# A helical minibinder against a Kocuria winged helix-turn-helix regulator

The target is a winged helix-turn-helix transcriptional regulator from Kocuria, or possibly one domain of it: MSLTAGCCSVEVPISAPTASHAEALTTEFKALADTARLRLFLQIAQADGEVCVCNLDDVGLSQPTVSHHLGKLRNAGLVSSERRGTWVHYSVTARGERIRDLVLALS

The starting binder has 75 residues: SRRELLELVWEVHVLVQEIYDLPQDPEIRREIMALDDEYDDKIHEMERQEEISEEQIEEMKELRDRVRALLAKIN

Folding the sequences together gives this model.
Amino acid sequence: MSLTAGCCSVEVPISAPTASHAEALTTEFKALADTARLRLFLQIAQADGEVCVCNLDDVGLSQPTVSHHLGKLRNAGLVSSERRGTWVHYSVTARGERIRDLVLALS
Amino acid sequence: SRRELLELVWEVHVLVQEIYDLPQDPEIRREIMALDDEYDDKIHEMERQEEISEEQIEEMKELRDRVRALLAKIN
């Protein structure tokens, strides 16, 4: 790795994630970079099993807005959805569980 | 009106999710991600306001049309 001319001549290996790994993390962090969306994610990720979208209306947002936020979480791979009759149910993905554990460790 | 804008938000949501449910190459993926980010920005704008302008409604209609065009490109 080439460092700037202003650095000392010490050659210490500095490892970084691959570009594709960093891009995936960026997508996931962008999906959580909204207070309401983070709260919705944590409600789903801490639930035992699936959560019906109707039980997520408590964040003070309209149902179309809640559905938008859930879509962003789904598109980032943090939650999955399944239609059961009239209502869509959400559950955390395996990747979402790992992100949940990281977020909760920060509190 | 806010109600009219929220109906458009539902329409865009459905279209965006349809695109994400289809197989797509990386260029299409980048395009829908950019449109979805623009859509997210418009929703945050709406959430900060008591009154919704006609311009906002027209901008959301234009966004819907762009998402529809992208969906048609996949099919």

The site centres on the target's helical stretch from Pro64 to Asn75, together with Leu61 and Ser62 in the preceding loop and a patch formed by Lys30, Ala33, Asp34 and Arg37. Binder helix 1 runs from target Ser62 to Arg74 and Asn75. Binder helix 2 covers target His68 and presents aspartates to the target's basic Lys30, Arg37 and Lys72.

All structures and binding changes here are computed predictions, and none is measured. Each variant mutates the best binder so far, called the incumbent, and is compared with it.

## Helix 1 along target Ser67 and Asn75

Variant 1, His13Arg: predicted binding deteriorates versus the incumbent. Binder His13 rests against target Ser67 and hydrogen-bonds to its backbone. Arginine keeps both interactions, adds a further hydrogen bond to Ser67 and reaches target His68, but binder Gln17 loses its hydrogen bond to target Arg74. The longer side chain may gain its contacts at a neighbour's expense, and His13 stays.

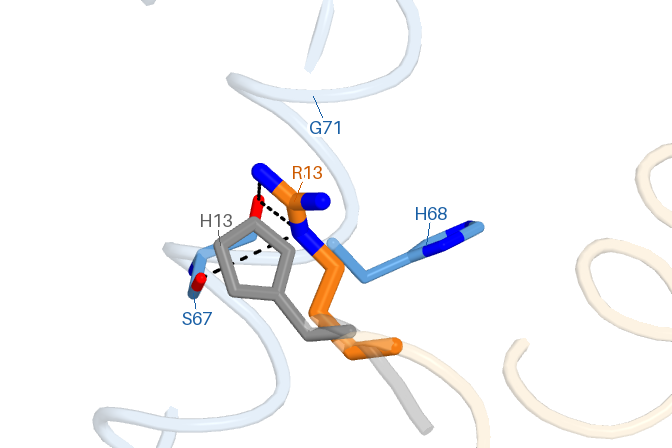
His13Arg beside target Ser67, His68 and Gly71, with the old side chain in gray, the new one in orange and target residues in blue. The close-ups each come from a single predicted structure, whose polar contacts are dashed; the description keeps to bonds found in a majority of the models.

Given His13Ser and His44Tyr, variant 2 is expected to fall short of the incumbent. Serine only grazes target Ser67, without the backbone hydrogen bond. On helix 2, tyrosine gives up the histidine's hydrogen bond to target Asp34 and most of its packing there. Binder Gln17 again lets go of target Arg74. Either mutation could account for the decline.

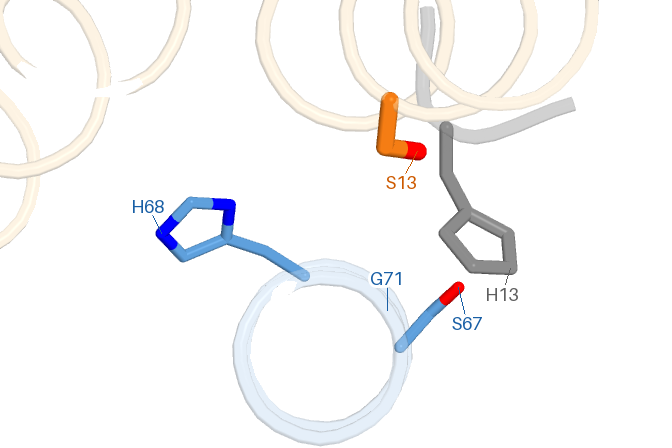
His13Ser with target Ser67, His68 and Gly71.

With Tyr20Arg, the complex is predicted to form far less readily. Binder Tyr20 lies against target Asn75, whereas the variant cannot be placed reliably, so its contacts are unknown. One possibility is that a new positive charge is unwelcome near target Arg74.

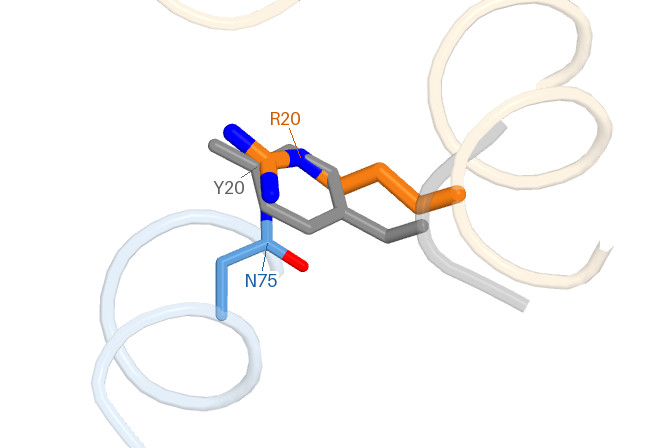
Tyr20Arg next to target Asn75.

## Helix 2 over target Thr65 and His68

The model suggests that Glu47Leu leaves affinity lower than before. The binder's glutamate contacts target Leu61, while leucine settles against target Thr65. Elsewhere, binder Tyr39 loses its packing with target His68, as does binder His44 with target Asp34. A hydrophobic replacement here seems to disturb the seating of helix 2.

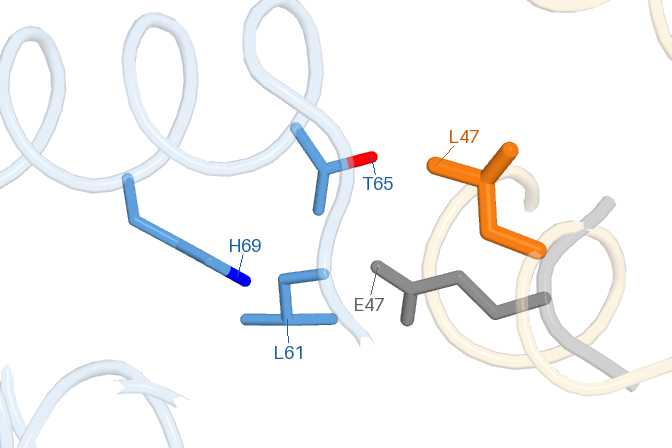
Glu47Leu among target Leu61, Thr65 and His69.

Variant 5, Ile43Val: computed binding improves over the incumbent. Both side chains lean on target His68, so the contacts do not explain the gain. Valine keeps the β-branch but is one carbon smaller, which may let the helix sit more comfortably. Val43 is carried forward.

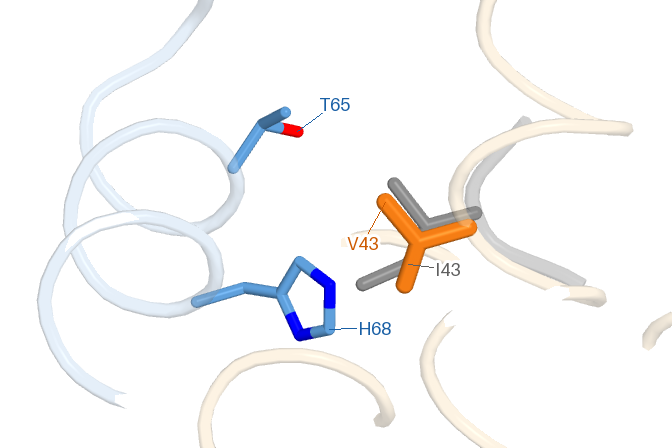
Ile43Val with target Thr65 and His68.

Given Asp40Tyr, variant 6 is expected to fall far short of the new incumbent. Binder Asp40 forms a salt bridge with target Arg37, hydrogen-bonds to target His68, and nestles against both that histidine and target Lys72. The tyrosine variant has no trustworthy bound arrangement. A compact carboxylate suits these basic surroundings, and a large neutral ring probably matches neither their charge nor their shape.

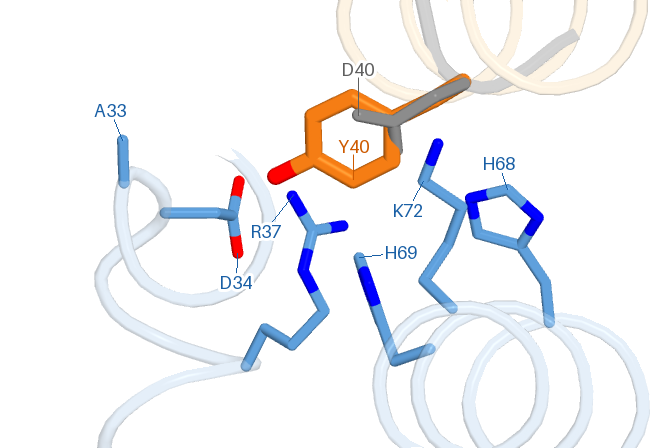
Asp40Tyr laid onto the earlier design's pose, among target Ala33, Asp34, Arg37, His68, His69 and Lys72.

## The two ends of the site

With Leu6Val and Gln17Lys, the modelled complex forms far less readily. In the incumbent, binder Leu6 touches target Ser62 and Pro64, and binder Gln17 hydrogen-bonds to target Arg74 and Asn75. How the variant would dock is unresolved. Lysine cannot accept a hydrogen bond as glutamine does and might repel Arg74, but the shorter valine could also contribute.

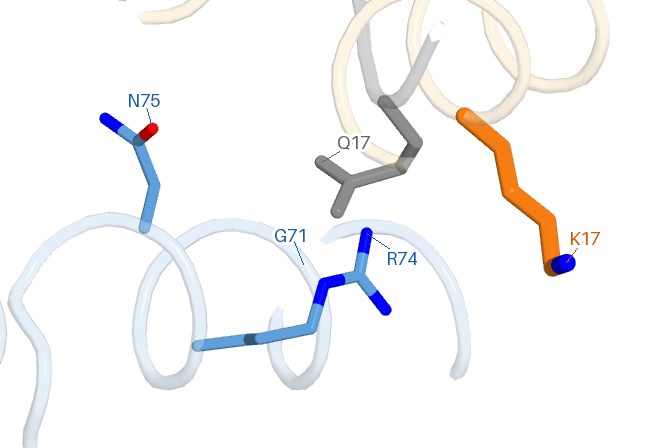
Gln17Lys near target Gly71, Arg74 and Asn75.

The model suggests that Glu47Thr lowers affinity. In the current incumbent, binder Glu47 lies against target Thr65 and hydrogen-bonds to target His69, although it is close to the like charge of target Asp34. Threonine removes that repulsion but loses the hydrogen bond and scarcely reaches Thr65. Glutamate's reach and polar tip appear to be worth their electrostatic cost.

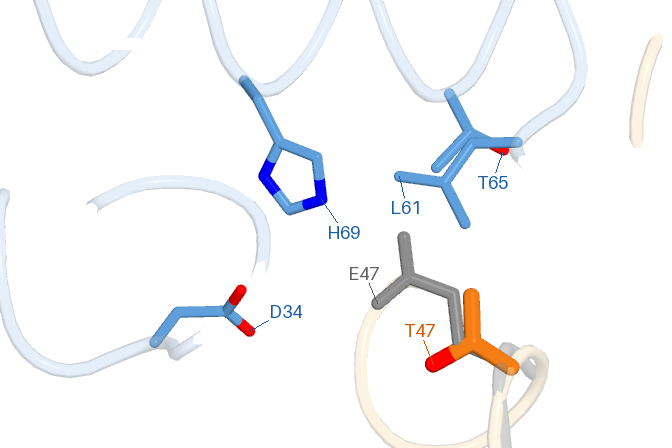
Glu47Thr with target Asp34, Leu61, Thr65 and His69.

Variant 9, Asp37Gly with Glu47Trp: predicted binding deteriorates sharply. The mutations remove the carboxylate that bridges to target Lys30 and Lys72, along with the one that bonds to target His69, and no dependable complex emerges. Glycine also tends to destabilize helices, while tryptophan may crowd target Thr65. These effects cannot be separated here.

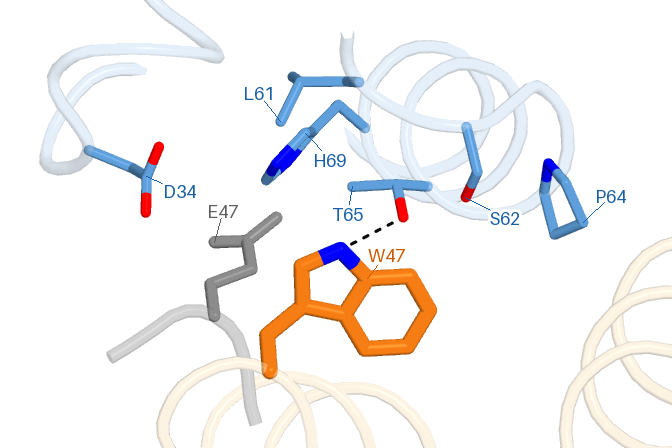
Glu47Trp amid target Asp34, Leu61, Ser62, Pro64, Thr65 and His69.

## Around target Asp34 and Pro64

Given His44Lys, variant 10 is expected to surpass the incumbent. Lysine keeps the histidine's packing against target Asp34, loses the hydrogen bond, and comes near the like charge of target Arg37. Those contacts offer no clear reason for a gain. General attraction to Asp34 is plausible, though no salt bridge is modelled. Lys44 joins Val43 in the incumbent.

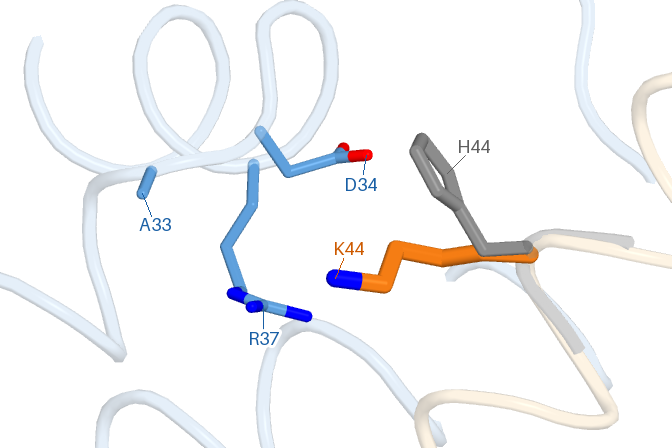
His44Lys beside target Ala33, Asp34 and Arg37.

With Val9Ile, the complex is predicted to form about as readily as before. Either binder residue offers a nonpolar surface to the ring of target Pro64, and the extra carbon seems to be accommodated without benefit. The incumbent keeps Val9.

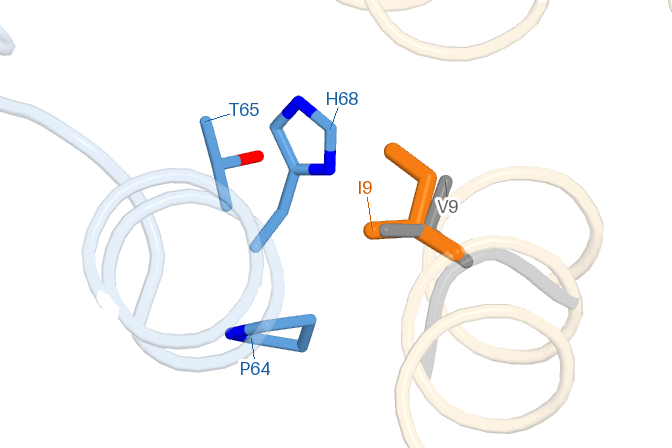
Val9Ile with target Pro64, Thr65 and His68.

The model suggests that Leu6Glu and Tyr39Met together leave affinity higher than before. At binder position 6, a hydrogen bond replaces simple packing against target Ser62, a sensible pairing for a polar loop residue. Methionine takes over the tyrosine's contact with target His68, and binder Val43 now reaches target Thr65 as well. The flexible methionine may permit a closer fit, but neither mutation can be credited alone. Both are carried forward.

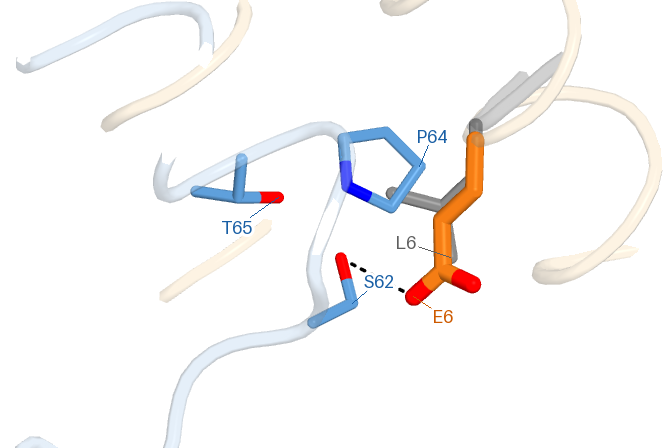
Leu6Glu near target Ser62, Pro64 and Thr65.

## The basic side chains of the target

Variant 13, Tyr20Asp with Asp21Thr: computed binding deteriorates greatly versus the incumbent. The new binder Asp20 gives up the tyrosine's packing with target Asn75 and takes over the salt bridge to target Arg74 from position 21, where threonine finds no lasting partner. Hydrogen bonds also vanish between binder His13 and the target Ser67 backbone, and from binder Gln17 and Asp36 to target Asn75. Moving an acid by one residue turns it about 100 degrees around the helix, so keeping the bridge may pull the interface out of line.

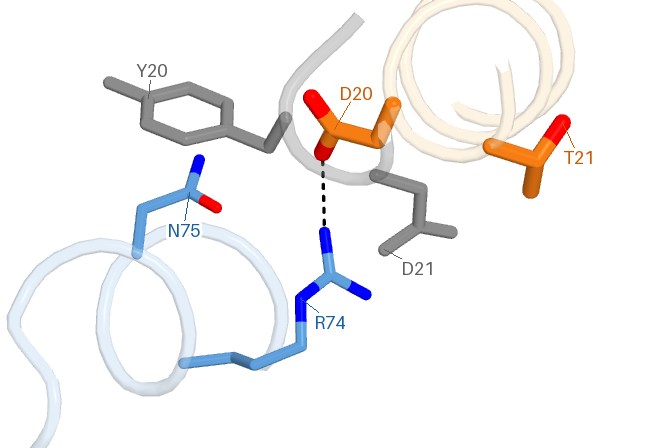
Tyr20Asp and Asp21Thr with target Arg74 and Asn75.

Given Asp37Asn and Met39Arg, variant 14 is expected to bind less well than the incumbent. Binder position 37 trades salt bridges to target Lys30 and Lys72 for a hydrogen bond to Lys72. Arginine keeps the methionine's packing with target His68 and adds a hydrogen bond, but binder Val43 parts from target Thr65. Both mutations make helix 2 more positive opposite a basic surface, a likely shared cause.

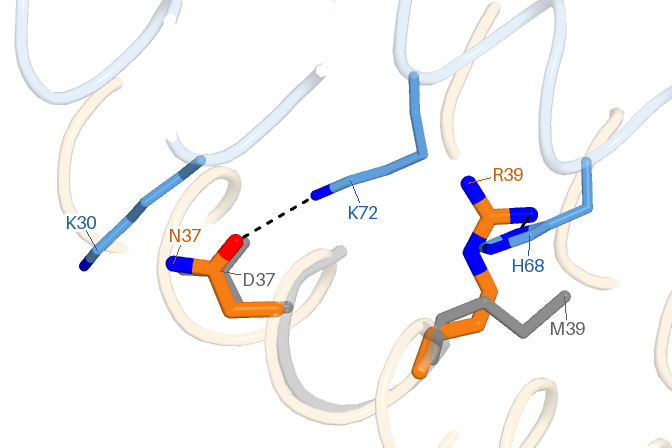
Asp37Asn and Met39Arg with target Lys30, His68 and Lys72.

## Target Pro64, Thr65 and the nearby loops

With Val9Lys, the complex is predicted to form much less readily. Binder Val9 sits against target Pro64, and the lysine variant yields no credible placement. Since isoleucine is tolerated, the trouble probably comes from putting a long, charged side chain into a nonpolar contact.

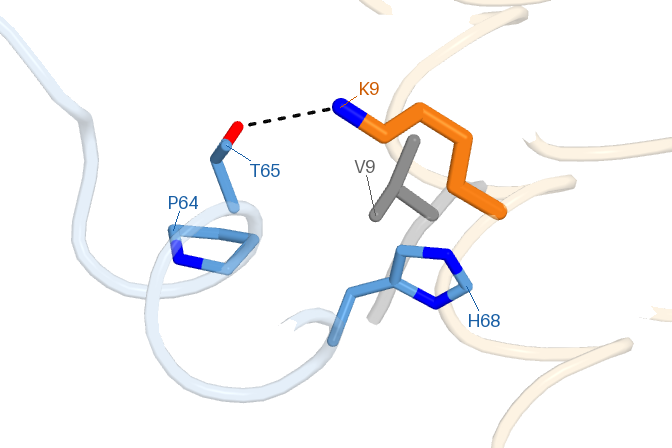
Val9Lys beside target Pro64, Thr65 and His68.

The model suggests that Val43Ile, a return to the starting residue, leaves affinity lower. Valine contacts target Thr65 and His68, whereas isoleucine keeps only His68, and binder Gln17 loses its hydrogen bond to target Asn75. The preference for the smaller side chain thus holds in two sequence backgrounds, which points to limited room.

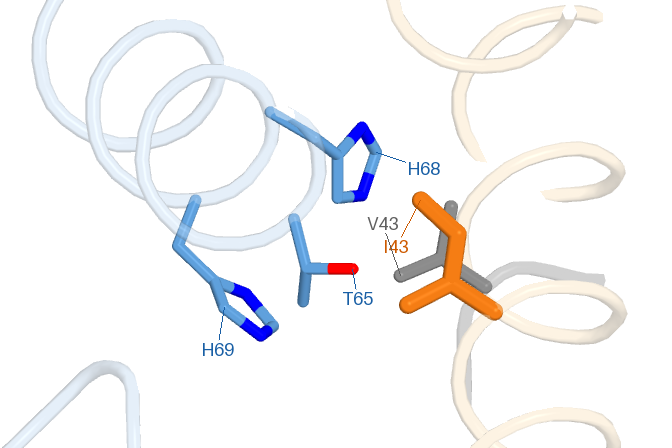
Val43Ile with target Thr65, His68 and His69.

Variant 17, Glu6Ala with Lys44Gly: predicted binding weakens versus the incumbent. Alanine loses the hydrogen bond to target Ser62 and merely brushes target Pro64. Glycine escapes the like charge of target Arg37 but abandons target Asp34, and binder Val43 slips off target Thr65. Either truncation could be responsible, perhaps compounded by glycine loosening the helix.

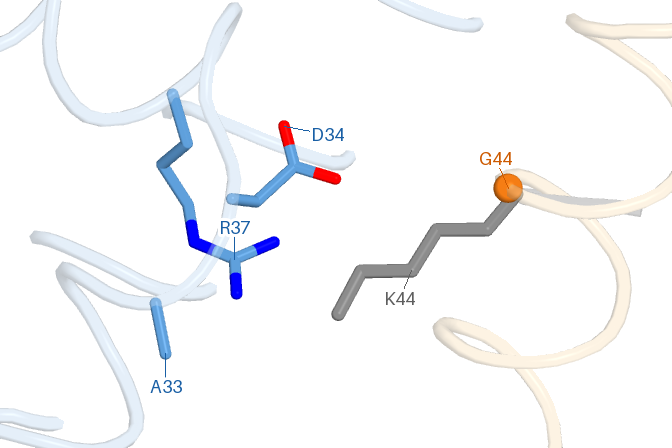
Lys44Gly near target Ala33, Asp34 and Arg37.

## The rim at target Lys72 and Asn75

Given Asp36Ser, variant 18 is expected to roughly equal the incumbent. Binder Asp36 lies against target Lys72, forms a salt bridge with it and hydrogen-bonds to target Asn75. Serine offers just a hydrogen bond to Lys72, and binder Val43 loses touch with target Thr65. The charge may be dispensable because binder Asp37 also pairs with that lysine. Asp36 is retained.

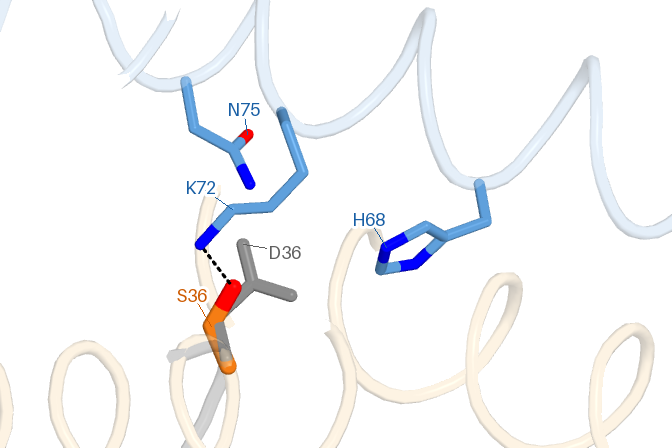
Asp36Ser with target His68, Lys72 and Asn75.

With Tyr20Ala, the modelled complex forms about as readily as the incumbent's. Alanine hardly reaches target Asn75, where the ring rests in the incumbent, and binder Asp36 loses its hydrogen bond to that residue. However, binder Arg29 now bonds to the Asn75 backbone and binder Met33 settles against Asn75, apparently compensating. The ring is therefore replaceable, though the incumbent is unchanged.

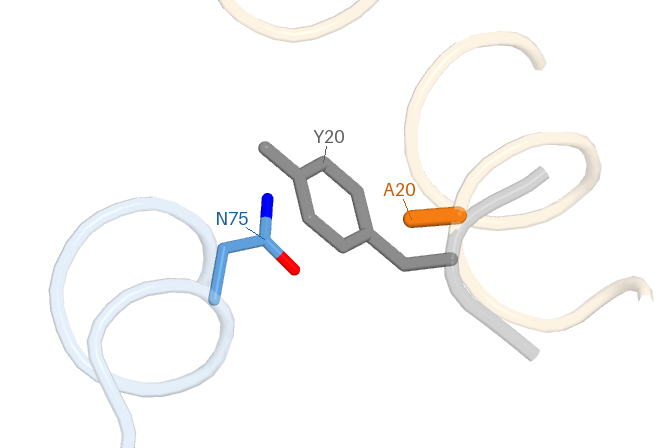
Tyr20Ala next to target Asn75.

## The whole interface

The best design is variant 12, which carries Leu6Glu, Tyr39Met, Ile43Val and His44Lys. Its interface is modelled with confidence, and it is predicted to bind far better than the starting design.

Its sequence is: SRRELEELVWEVHVLVQEIYDLPQDPEIRREIMALDDEMDDKVKEMERQEEISEEQIEEMKELRDRVRALLAKIN

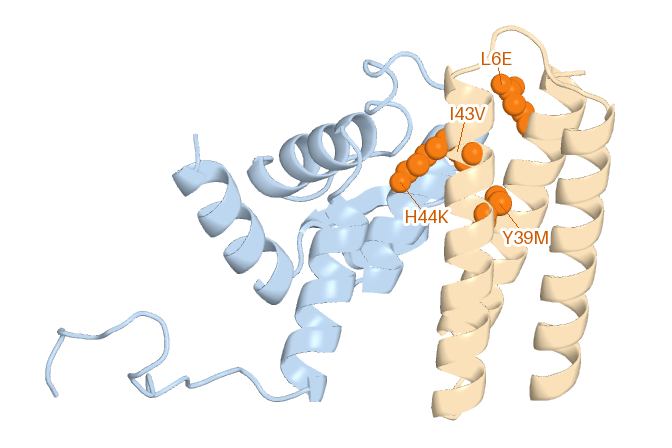
The final complex, with the target in pale blue, the binder in pale orange and side chains that differ from the start as orange spheres.

On helix 2, the predictions favor an acidic face, with binder Asp40 against target Arg37 and His68, and probably binder Asp37 against target Lys30 and Lys72. They prefer valine to isoleucine at binder position 43, lysine to histidine at 44, and glutamate to leucine or threonine at 47. Binder Met39 on target His68 and binder Glu6 on target Ser62 are favored as a pair.

On helix 1, they favor a branched hydrophobic residue at position 9 against target Pro64, and histidine at 13 against target Ser67. Binder Gln17 and Asp21 look worth keeping opposite target Arg74, although the evidence comes only from double mutations. Binder positions 20 and 36 are more forgiving, accepting alanine and serine respectively.

The changes to avoid, by these predictions, are lysine at binder position 9, arginine at 13 or 20, and a bulky neutral ring at 40. Adding positive charge or shifting acids opposite target Lys72 and Arg74 also looks risky, even when the new side chain gains a contact of its own.